Reading the interface of a minibinder against a DUF2267 protein

The target was a DUF2267 domain-containing protein from Bradymonadaceae: MSVTGIRPLDRQVNVAMEWIHDTDDEFGWQDPLKTYHALVATLHALRDRLSVDEAADFAAQLPGLLRGVFYEGFRPSQMPVKGRDVDDFLDGIRAGFAPGQSINPELIATRVFAVLSRRVSGGEIRQVRGMLPHSFQYLWPVEVPVDHFGSDEPPHARI

The starting design was an 86-residue minibinder: NAKEIAKKLQKKFQEQLKKMAKELKKEGFSEKIIEIIVKPLTYYFKGQMAQILLAKRRKGGDGDDDDEEEFFELIEEIMEEARRFQ

Structure prediction before any mutation:
Amino acid sequence: MSVTGIRPLDRQVNVAMEWIHDTDDEFGWQDPLKTYHALVATLHALRDRLSVDEAADFAAQLPGLLRGVFYEGFRPSQMPVKGRDVDDFLDGIRAGFAPGQSINPELIATRVFAVLSRRVSGGEIRQVRGMLPHSFQYLWPVEVPVDHFGSDEPPHARI
Amino acid sequence: NAKEIAKKLQKKFQEQLKKMAKELKKEGFSEKIIEIIVKPLTYYFKGQMAQILLAKRRKGGDGDDDDEEEFFELIEEIMEEARRFQ
């Protein structure tokens, strides 16, 4: 689809929209703007709990527009944040929405993590999960594809 | 050095943003629509700057601790400028 008529930019927009649409399908909201806000809030809360190097490695696998948004408010000198409780993480997601807006941060995290597990390489997802306490692991898909780790070739390695 | 790299990248990105806004105007897009598209573009370019600076920090290897702090401060300034541009 040509949104801007500038081919490299239109490609970036299209890829970002694919991720947003995929996430909206996970929610079933049919509300791309709300879905975008949920995705961004979750990415920020996750980012802040990674080391600076892991955040950069993870960001390298995001579409460029989402990578830019991932870095919004990025303060590497203050990472990782010390809030190790999963409730602090969920509160961080909640903070991305207007007061009084009805949202379920746990559902949001679970659905976003499902999308990330499909679109980001299994090795990178394993690294990200290793940065998080055990209490976070229930938010991730139980059926993360193990064959992504066991092959000589990561997902989409030829790219 | 980090500040010199950031200056060159920012100038290049500003030129690209200006070109893109100009093309959108030629295509007949309203100011509102251009702003909606330009905001993600700002994050795209600033995020690319952050990614490049982080990579150079890693590959620069053995500076003193002041070198790492300088990269982090510069990245924080760049991303704060992106927020204000919004």
């Amino acid at each position: 689809m040509s949104v801007t008529g500038i081919r490299p930019l239109d490609r970036q927009v299209n890829v970002a929209m694919e991720w947003i649409h995929d996430t909206d399908d996970e929610f079933g909201w049919q509300d791309p703007l709300k879905t975008y806000h949920a995705l961004v809030a979750t990415l920020h809360a996750l980012r802040d709990r990674l080391s600076v190097d892991e955040a950069a490695d993870f960001a390298a696998q995001l579409p460029g527009l989402l990578r830019g948004v991932f870095y919004e408010g990025f303060r590497p000198s203050q990472m990782p944040v010390k809030g190790r409780d999963v409730d602090d993480f969920l509160d961080g997601i909640r903070a991305g929405f207007a007061p009084g807006q009805s949202i379920n941060p746990e559902l949001i995290a679970t659905r976003v993590f499902a999308v990330l597990s499909r679109r980001v390489s299994g090795g990178e997802i394993r690294q990200v999960r290793g940065m998080l306490p055990h209490s976070f692991q229930y938010l991730w898909p139980v059926e993360v594809p193990v064959d992504h780790f066991g092959s000589d070739e990561p997902p989409h390695a030829r790219i | 050095n980090a500040k010199e790299i950031a200056k060159k990248l920012q100038k290049k990105f500003q030129e690209q943003l200006k070109k893109m806004a100009k093309e959108l105007k030629k295509e007949g897009f309203s100011e509102k629509i251009i702003e909606i598209i330009v905001k993600p573009l700002t994050y795209y370019f600033k995020g690319q700057m952050a990614q490049i600076l982080l990579a150079k920090r890693r590959k620069g290897g053995d500076g003193d601790d002041d070198d790492e702090e300088e990269f982090f401060e510069l990245i924080e300034e760049i991303m704060e400028e992106a927020r204000r541009f919004q």

The site on the target included a hydrophobic patch around Ile6 and Leu9, a helical stretch from Gly64 to Tyr71, and the following loop from Glu72 to Ser77. Beside these, Val52 and Ala56 offered nonpolar surface next to the acidic Asp53 and Asp57. Helix 2 of the binder ran across the site and made most of the contacts, while helix 1 reached the Ile6 patch and helix 3 lay against the loop.

All structures here were modeled, so every binding effect is a prediction rather than a measurement. Each mutant was built from and compared with the best design so far, called the reference, which at first was the starting design.

Mutant 1. Relative to the reference, methionine 20 to glutamine, glutamate 23 to leucine and glutamine 48 to aspartate were together predicted to strongly disfavor complex formation. The binder's Met20 had rested on target Ile6 and Leu9, its Glu23 had grazed Ile6, and its Gln48 had hydrogen-bonded to target Arg67. The mutant could not be placed reliably, so its contacts were unknown. A polar glutamine may have suited the hydrophobic patch poorly, and aspartate may have been too short to reach Arg67, but these effects could not be separated.

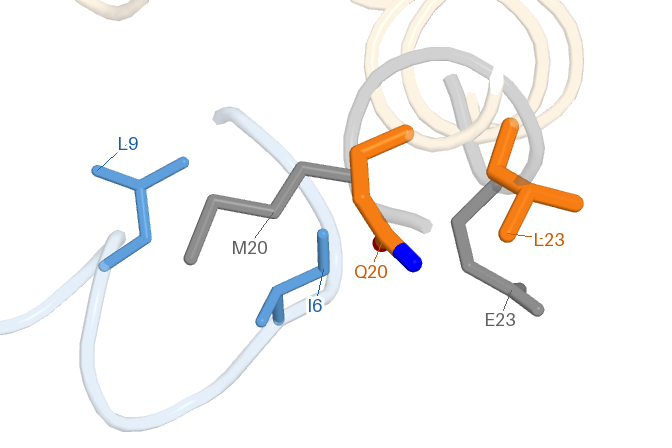
Methionine 20 to glutamine and glutamate 23 to leucine are laid onto the reference pose near target Ile6 and Leu9, with old side chains gray, new ones orange and target residues blue. Throughout, dashed lines are the polar contacts of just the one model drawn; the text goes by what most predictions agree on, which may be fewer bonds.

Mutant 2. Benchmarked against the reference, the glycine 47 to alanine mutant ranked lower for predicted binding. Gly47, on binder helix 2, had lightly touched target Gly68 and Tyr71, and no dependable complex emerged with alanine. Glycine lets helices approach closely, so even one added methyl group may have crowded this spot.

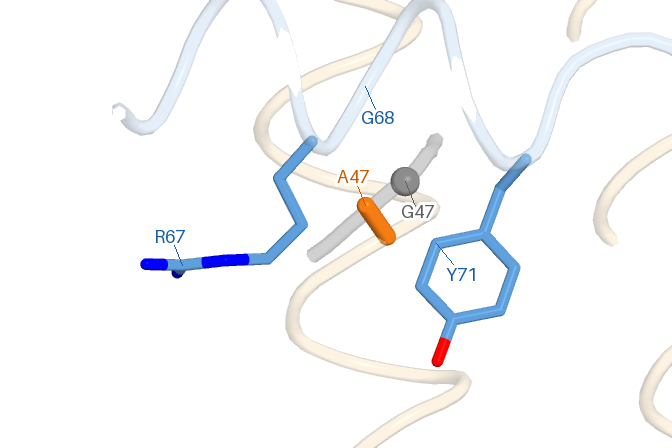
Glycine 47 to alanine is shown beside target Arg67, Gly68 and Tyr71.

Mutant 3. The arginine 57 to lysine edit compromised predicted affinity for the target. Arg57, on binder helix 2, had formed a salt bridge with target Asp53, whereas the mutant's placement was uncertain. Lysine kept the positive charge, which suggested that arginine's longer reach or broader hydrogen-bonding group mattered in this design.

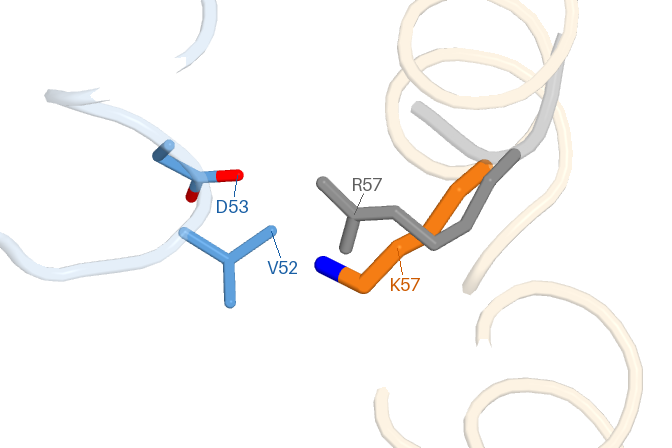
Arginine 57 to lysine is shown near target Val52 and Asp53.

Mutant 4. The modeled affinity conferred by leucine 24 to methionine, arginine 58 to phenylalanine and glutamate 76 to alanine trailed that of the reference. Binder Leu24 had only brushed target Thr4, but binder Arg58 had formed salt bridges with Asp53 and Asp57. On helix 3, Glu76 had lain against target Arg75 and Pro76 and hydrogen-bonded to Ser77. The new contacts could not be established. Neither phenylalanine nor alanine can supply those polar side-chain interactions, so either edit could have contributed.

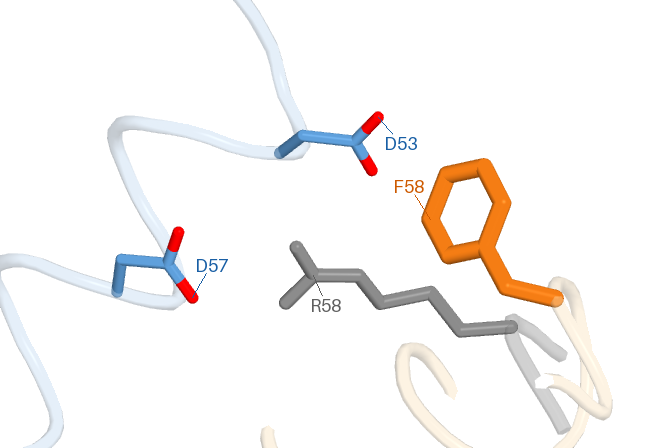
Arginine 58 to phenylalanine is shown with target Asp53 and Asp57.

Mutant 5. With glutamine 51 changed to valine, the design ended up a weaker binder in the prediction. Gln51, on binder helix 2, had hydrogen-bonded to target Tyr71 and the backbone of Ala56 while packing against Arg67 and Tyr71. The mutant had no well-defined position on the target. Valine is shorter and its side chain cannot hydrogen-bond, so it probably failed to link these neighboring target helices.

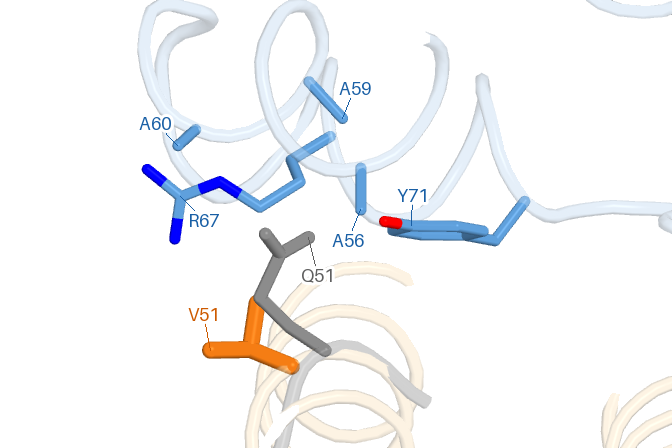
Glutamine 51 to valine is shown among target Ala56, Ala60, Arg67 and Tyr71.

Mutant 6. Relative to the reference, leucine 54 to tryptophan seemed to disfavor formation of the modeled complex. Leu54, on binder helix 2, had nestled among target Val52, Ala56, Tyr71 and Phe74. No trustworthy arrangement was found for tryptophan, whose double ring may have been too bulky for this hydrophobic pocket.

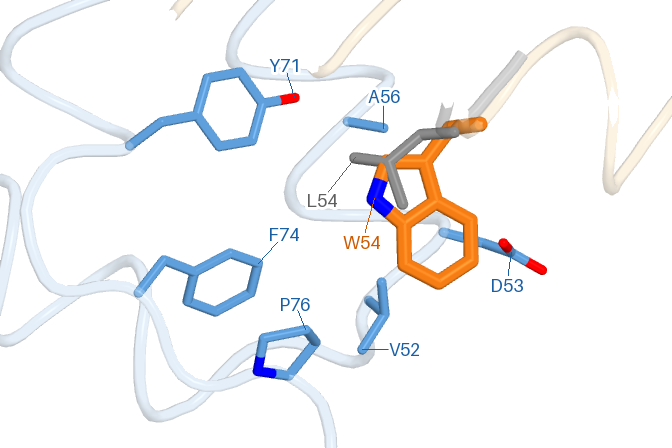
Leucine 54 to tryptophan is shown with target Val52, Ala56, Tyr71 and Phe74.

Mutant 7. Benchmarked against the reference, the leucine 41 to isoleucine mutant ranked about equally for predicted binding. Both side chains reached from helix 2 to target Leu9. Elsewhere, binder Tyr44 gained contact with Leu9, and binder Gln51 stopped packing against target Arg67. The two similarly sized hydrophobic residues apparently did the same job, and leucine was retained.

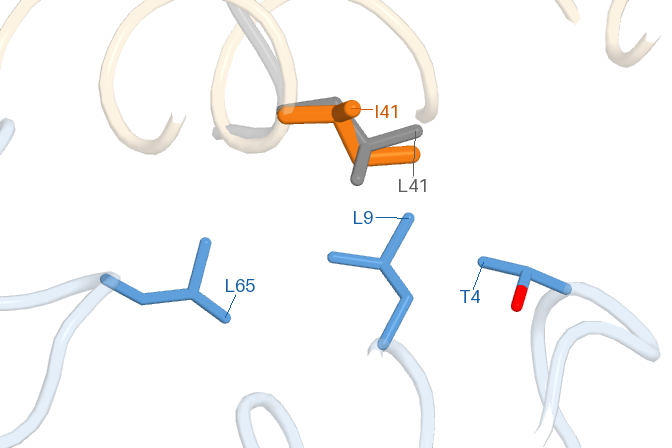
Leucine 41 to isoleucine is shown near target Thr4, Leu9 and Leu65.

Mutant 8. The combination of methionine 20 to tryptophan, arginine 58 to tyrosine and isoleucine 75 to leucine compromised computed affinity. In the reference, binder Met20 had covered target Ile6 and Leu9, Arg58 had paired with the target's aspartates, and Ile75 had touched target Phe74 and Pro76. The model left the mutant's position unresolved. Losing the charge at 58 was one plausible cost, although altered shape at either hydrophobic position could also have mattered.

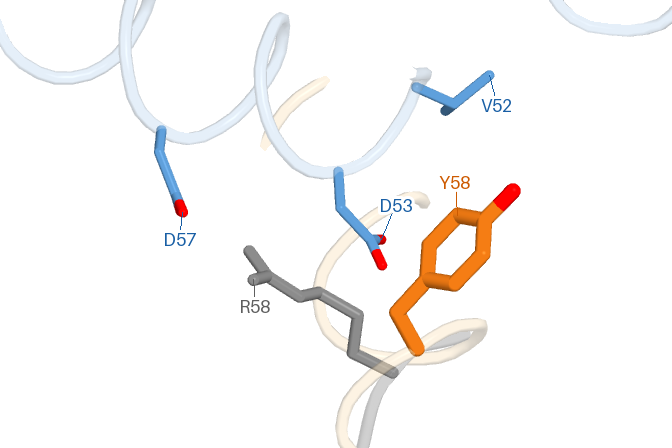
Arginine 58 to tyrosine is shown beside target Val52, Asp53 and Asp57.

Mutant 9. The predicted affinity conferred by glutamate 23 to isoleucine, phenylalanine 29 to proline and arginine 58 to methionine fell far below that of the reference. Binder Glu23 and the loop residue Phe29 had only skimmed target Ile6 and Val3, respectively, and no reliable complex was obtained after the edits. Uncharged methionine could not replace the salt bridges of Arg58, and proline may also have distorted the binder's loop. A residue with little target contact can still matter to the fold.

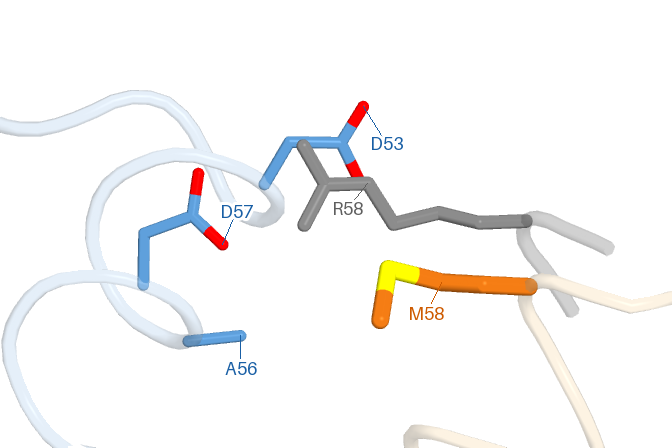
Arginine 58 to methionine is shown with target Asp53, Ala56 and Asp57.

Mutant 10. With tyrosine 44 changed to methionine, the design ended up a stronger predicted binder. From helix 2, Met44 met the same target residues as tyrosine had: Gln12, Gly64 and Leu65. In addition, binder Pro40 came against target Leu65, and binder Gln86 hydrogen-bonded to target Glu72. A slim, flexible side chain may have let the surfaces settle together better than a rigid ring did. This mutant became the reference, and Met44 was carried forward.

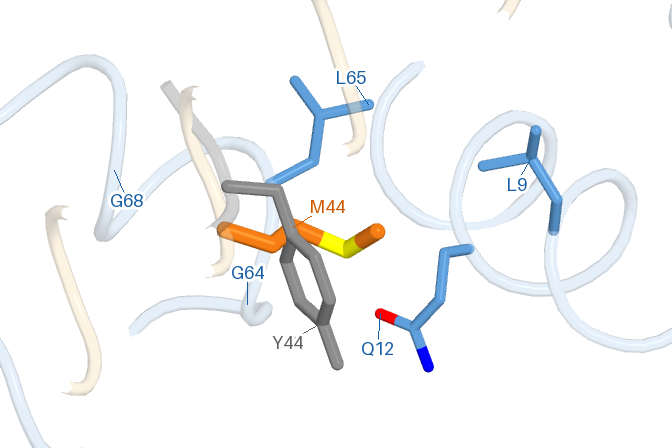
Tyrosine 44 to methionine is shown among target Leu9, Gln12, Gly64 and Leu65.

Mutant 11. Relative to the new reference, phenylalanine 29 to lysine, isoleucine 75 to proline and glutamate 76 to asparagine were predicted to greatly disfavor complex formation. Binder Phe29 had made no lasting contact, but Ile75 had rested on target Phe74 and Pro76. Binder Glu76 had formed a salt bridge with target Arg75 and hydrogen bonds with Ser77. The mutant's contacts were uncertain. Proline, which lacks a backbone amide hydrogen, may have disrupted helix 3, and asparagine could not have kept the salt bridge.

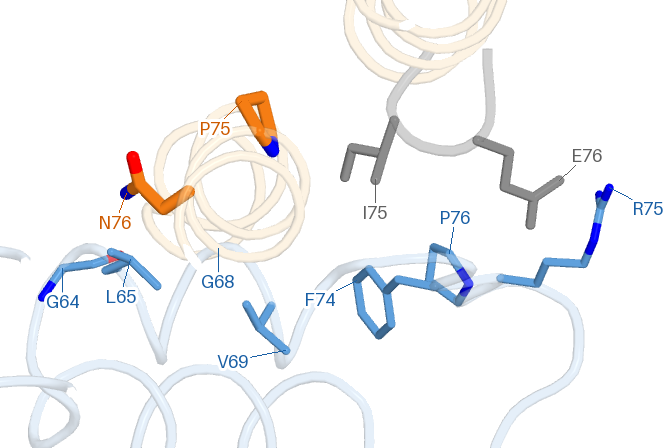
Isoleucine 75 to proline and glutamate 76 to asparagine are laid onto the reference pose, with target residues including Phe74, Arg75 and Pro76.

Mutant 12. Benchmarked against the reference, the glutamate 76 to tryptophan mutant ranked lower for modeled binding. The new ring lay against target Gly73 and Arg75, but the salt bridge to Arg75, the hydrogen bonds to Ser77 and the contact with Pro76 were gone. Binder Leu54 and Ile75 also lost target Phe74, and binder Pro40 lost Leu65. Bulk appeared to be a poor substitute for well-matched polar interactions at this loop.

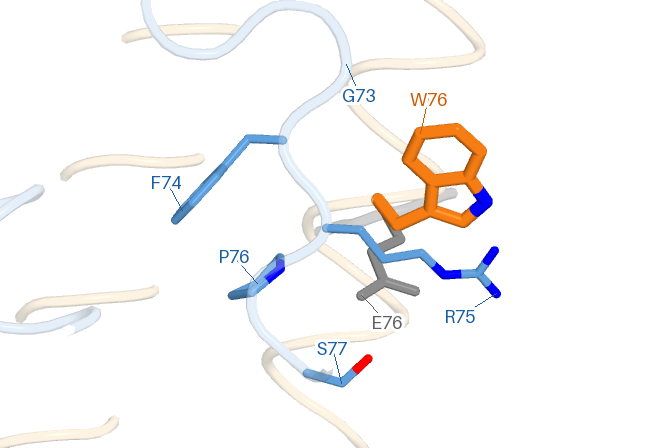
Glutamate 76 to tryptophan is shown against the target loop from Gly73 to Ser77.

Mutant 13. Together, leucine 54 to phenylalanine, arginine 58 to lysine and phenylalanine 72 to valine compromised predicted affinity. Binder Phe54 stayed in its pocket, trading target Ala56 for Pro76. Lys58, despite its charge, did not hold either target aspartate, and the smaller Val72 no longer reached target Val52, Pro76 or Ser77. Packing of binder Pro40 against Leu65 and of binder Glu76 against Arg75 also disappeared. Shortening the side chains at 58 and 72 was a likely cost, though neither edit was tested alone.

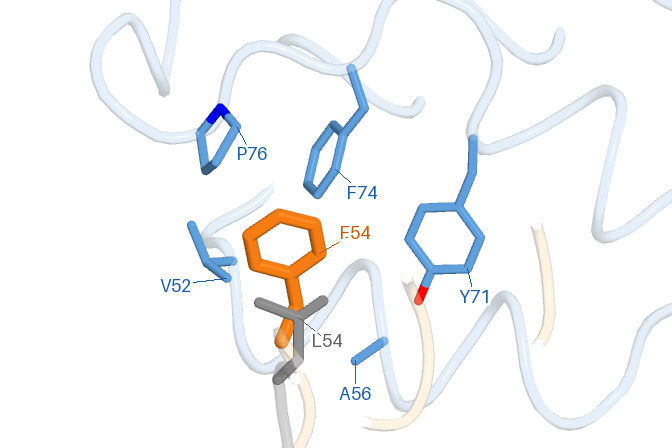
Leucine 54 to phenylalanine is shown with target Val52, Ala56, Tyr71, Phe74 and Pro76.

Mutant 14. The computed affinity conferred by glutamate 23 to asparagine roughly equaled that of the reference. Neither residue at this helix 1 position touched the target consistently, which probably explained the tolerance. The hydrogen bond from binder Gln86 to target Glu72 was lost without evident cost. The edit was not kept.

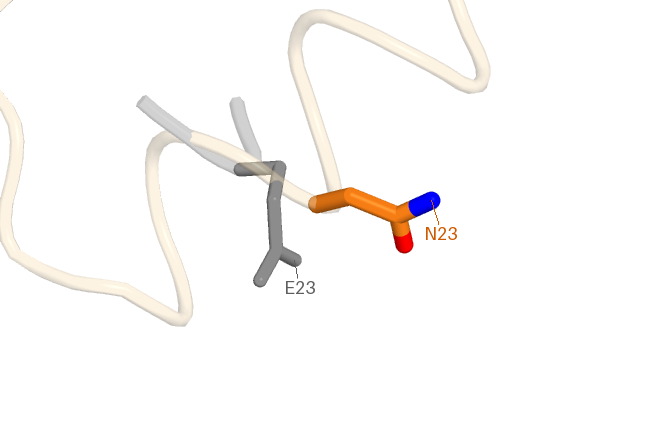
Glutamate 23 to asparagine is shown with no target residue close enough to draw.

Mutant 15. With the edits leucine 41 to phenylalanine, tyrosine 43 to leucine and leucine 54 to isoleucine, the design ended up a far stronger predicted binder. All three lay on helix 2. Where Leu41 had reached only target Leu9, Phe41 also met Gln12, Val13 and Leu65. Leu43 still covered target Gly68, Val69 and Glu72 but gave up the hydrogen bond to Glu72, while Ile54 kept target Val52, Ala56 and Tyr71 and released Phe74. Elsewhere, binder Leu24 and Glu27 gained target Ile6, binder Phe29 gained Thr4, and binder Pro40 lost Leu65. Fuller coverage of the hydrophobic patch was a plausible explanation, but the credit could not be assigned to one edit. All three were carried into the new reference.

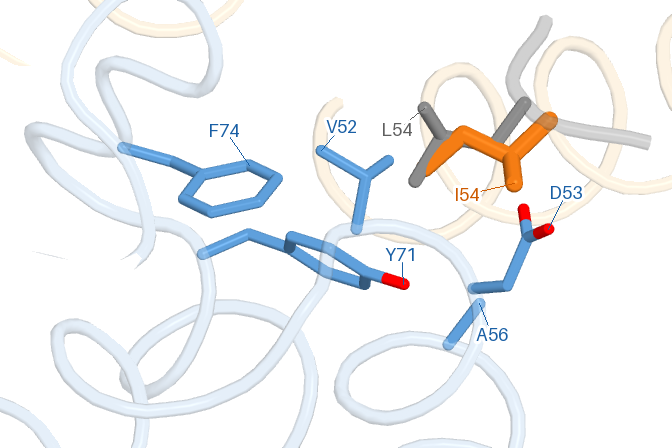
Leucine 54 to isoleucine is shown among target Val52, Ala56, Tyr71 and Phe74.

Mutant 16. Relative to that reference, aspartate 65 to glutamate seemed to leave predicted complex formation essentially unaffected. This binder position on helix 3 had no persistent target contact before or after, so lengthening the side chain while keeping its charge presumably changed little. Aspartate stayed.

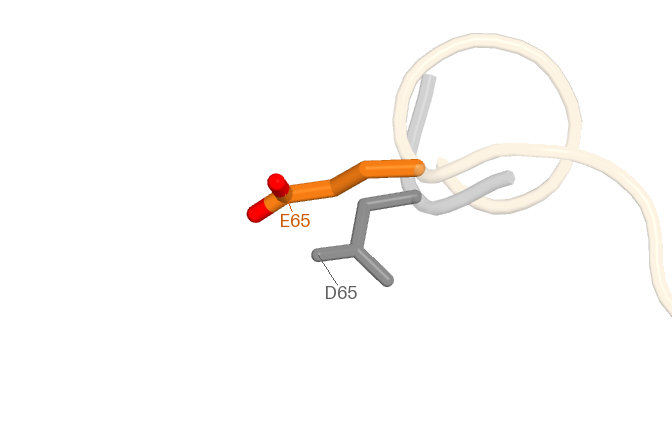
Aspartate 65 to glutamate is shown without target residues, as none lies nearby.

Mutant 17. Benchmarked against the reference, the leucine 43 to lysine mutant ranked far lower for predicted binding. Binder Lys43 made a salt bridge with target Glu72 but lost leucine's packing against Gly68, Val69 and Glu72, and the binder shifted on the target. Its Met20 left target Leu9 and its Leu24 left Thr4 and Ile6, while its Ile37 moved onto Ile6 and Leu9 and its Leu74 onto Gln12. The new charge pair apparently could not make up for the lost nonpolar fit.

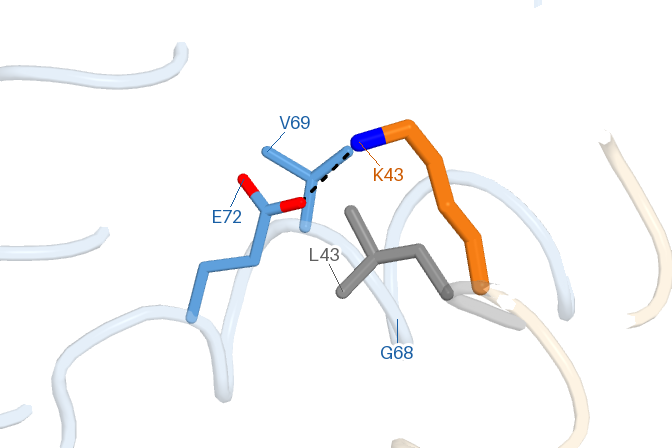
Leucine 43 to lysine is shown beside target Gly68, Val69 and Glu72.

The best design overall was mutant 15, which was predicted to bind far better than the starting design. It carried leucine 41 to phenylalanine, tyrosine 43 to leucine, tyrosine 44 to methionine and leucine 54 to isoleucine.

Its sequence was: NAKEIAKKLQKKFQEQLKKMAKELKKEGFSEKIIEIIVKPFTLMFKGQMAQILIAKRRKGGDGDDDDEEEFFELIEEIMEEARRFQ

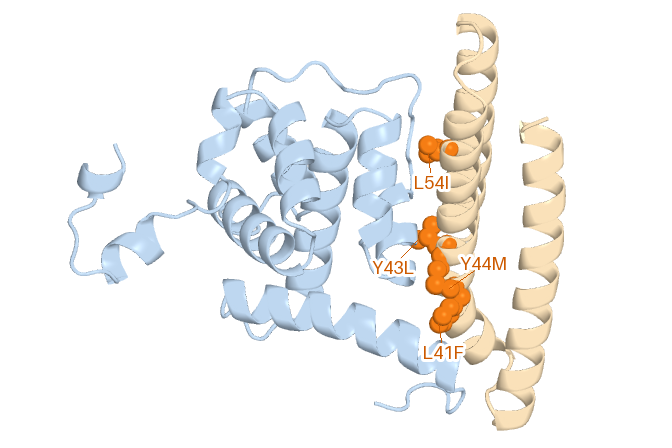
The whole final complex is shown with the target pale blue, the binder pale orange and the side chains that differ from the start as orange spheres.

For this target, the predictions favored a closely fitted, largely hydrophobic face on binder helix 2. That meant methionine at 44 against target Gln12, Gly64 and Leu65, a nonpolar residue at 43 over Gly68 and Val69, and glycine at 47. Phenylalanine at 41 on the target's Leu9 patch, leucine at 43 and isoleucine at 54 in the pocket by Val52 and Tyr71 were favored as a set. In the final model, binder Met20, Leu24, Phe72, Ile75 and Met79 extended the hydrophobic contact from the flanking helices.

The predictions also favored specific polar partners: binder Gln51 for target Tyr71 and the Ala56 backbone, and binder Glu76 for the loop at Arg75 and Ser77. Near target Asp53 and Asp57, arginine looked best at binder positions 57 and 58, although Arg58 was never changed alone and Arg57 was not among the final contacts. The edits to avoid were added bulk at 47, tryptophan at 54 or 76, lysine at 43 or 57, valine at 51 and, less certainly, proline within helix 3 or the loss of arginine at 58.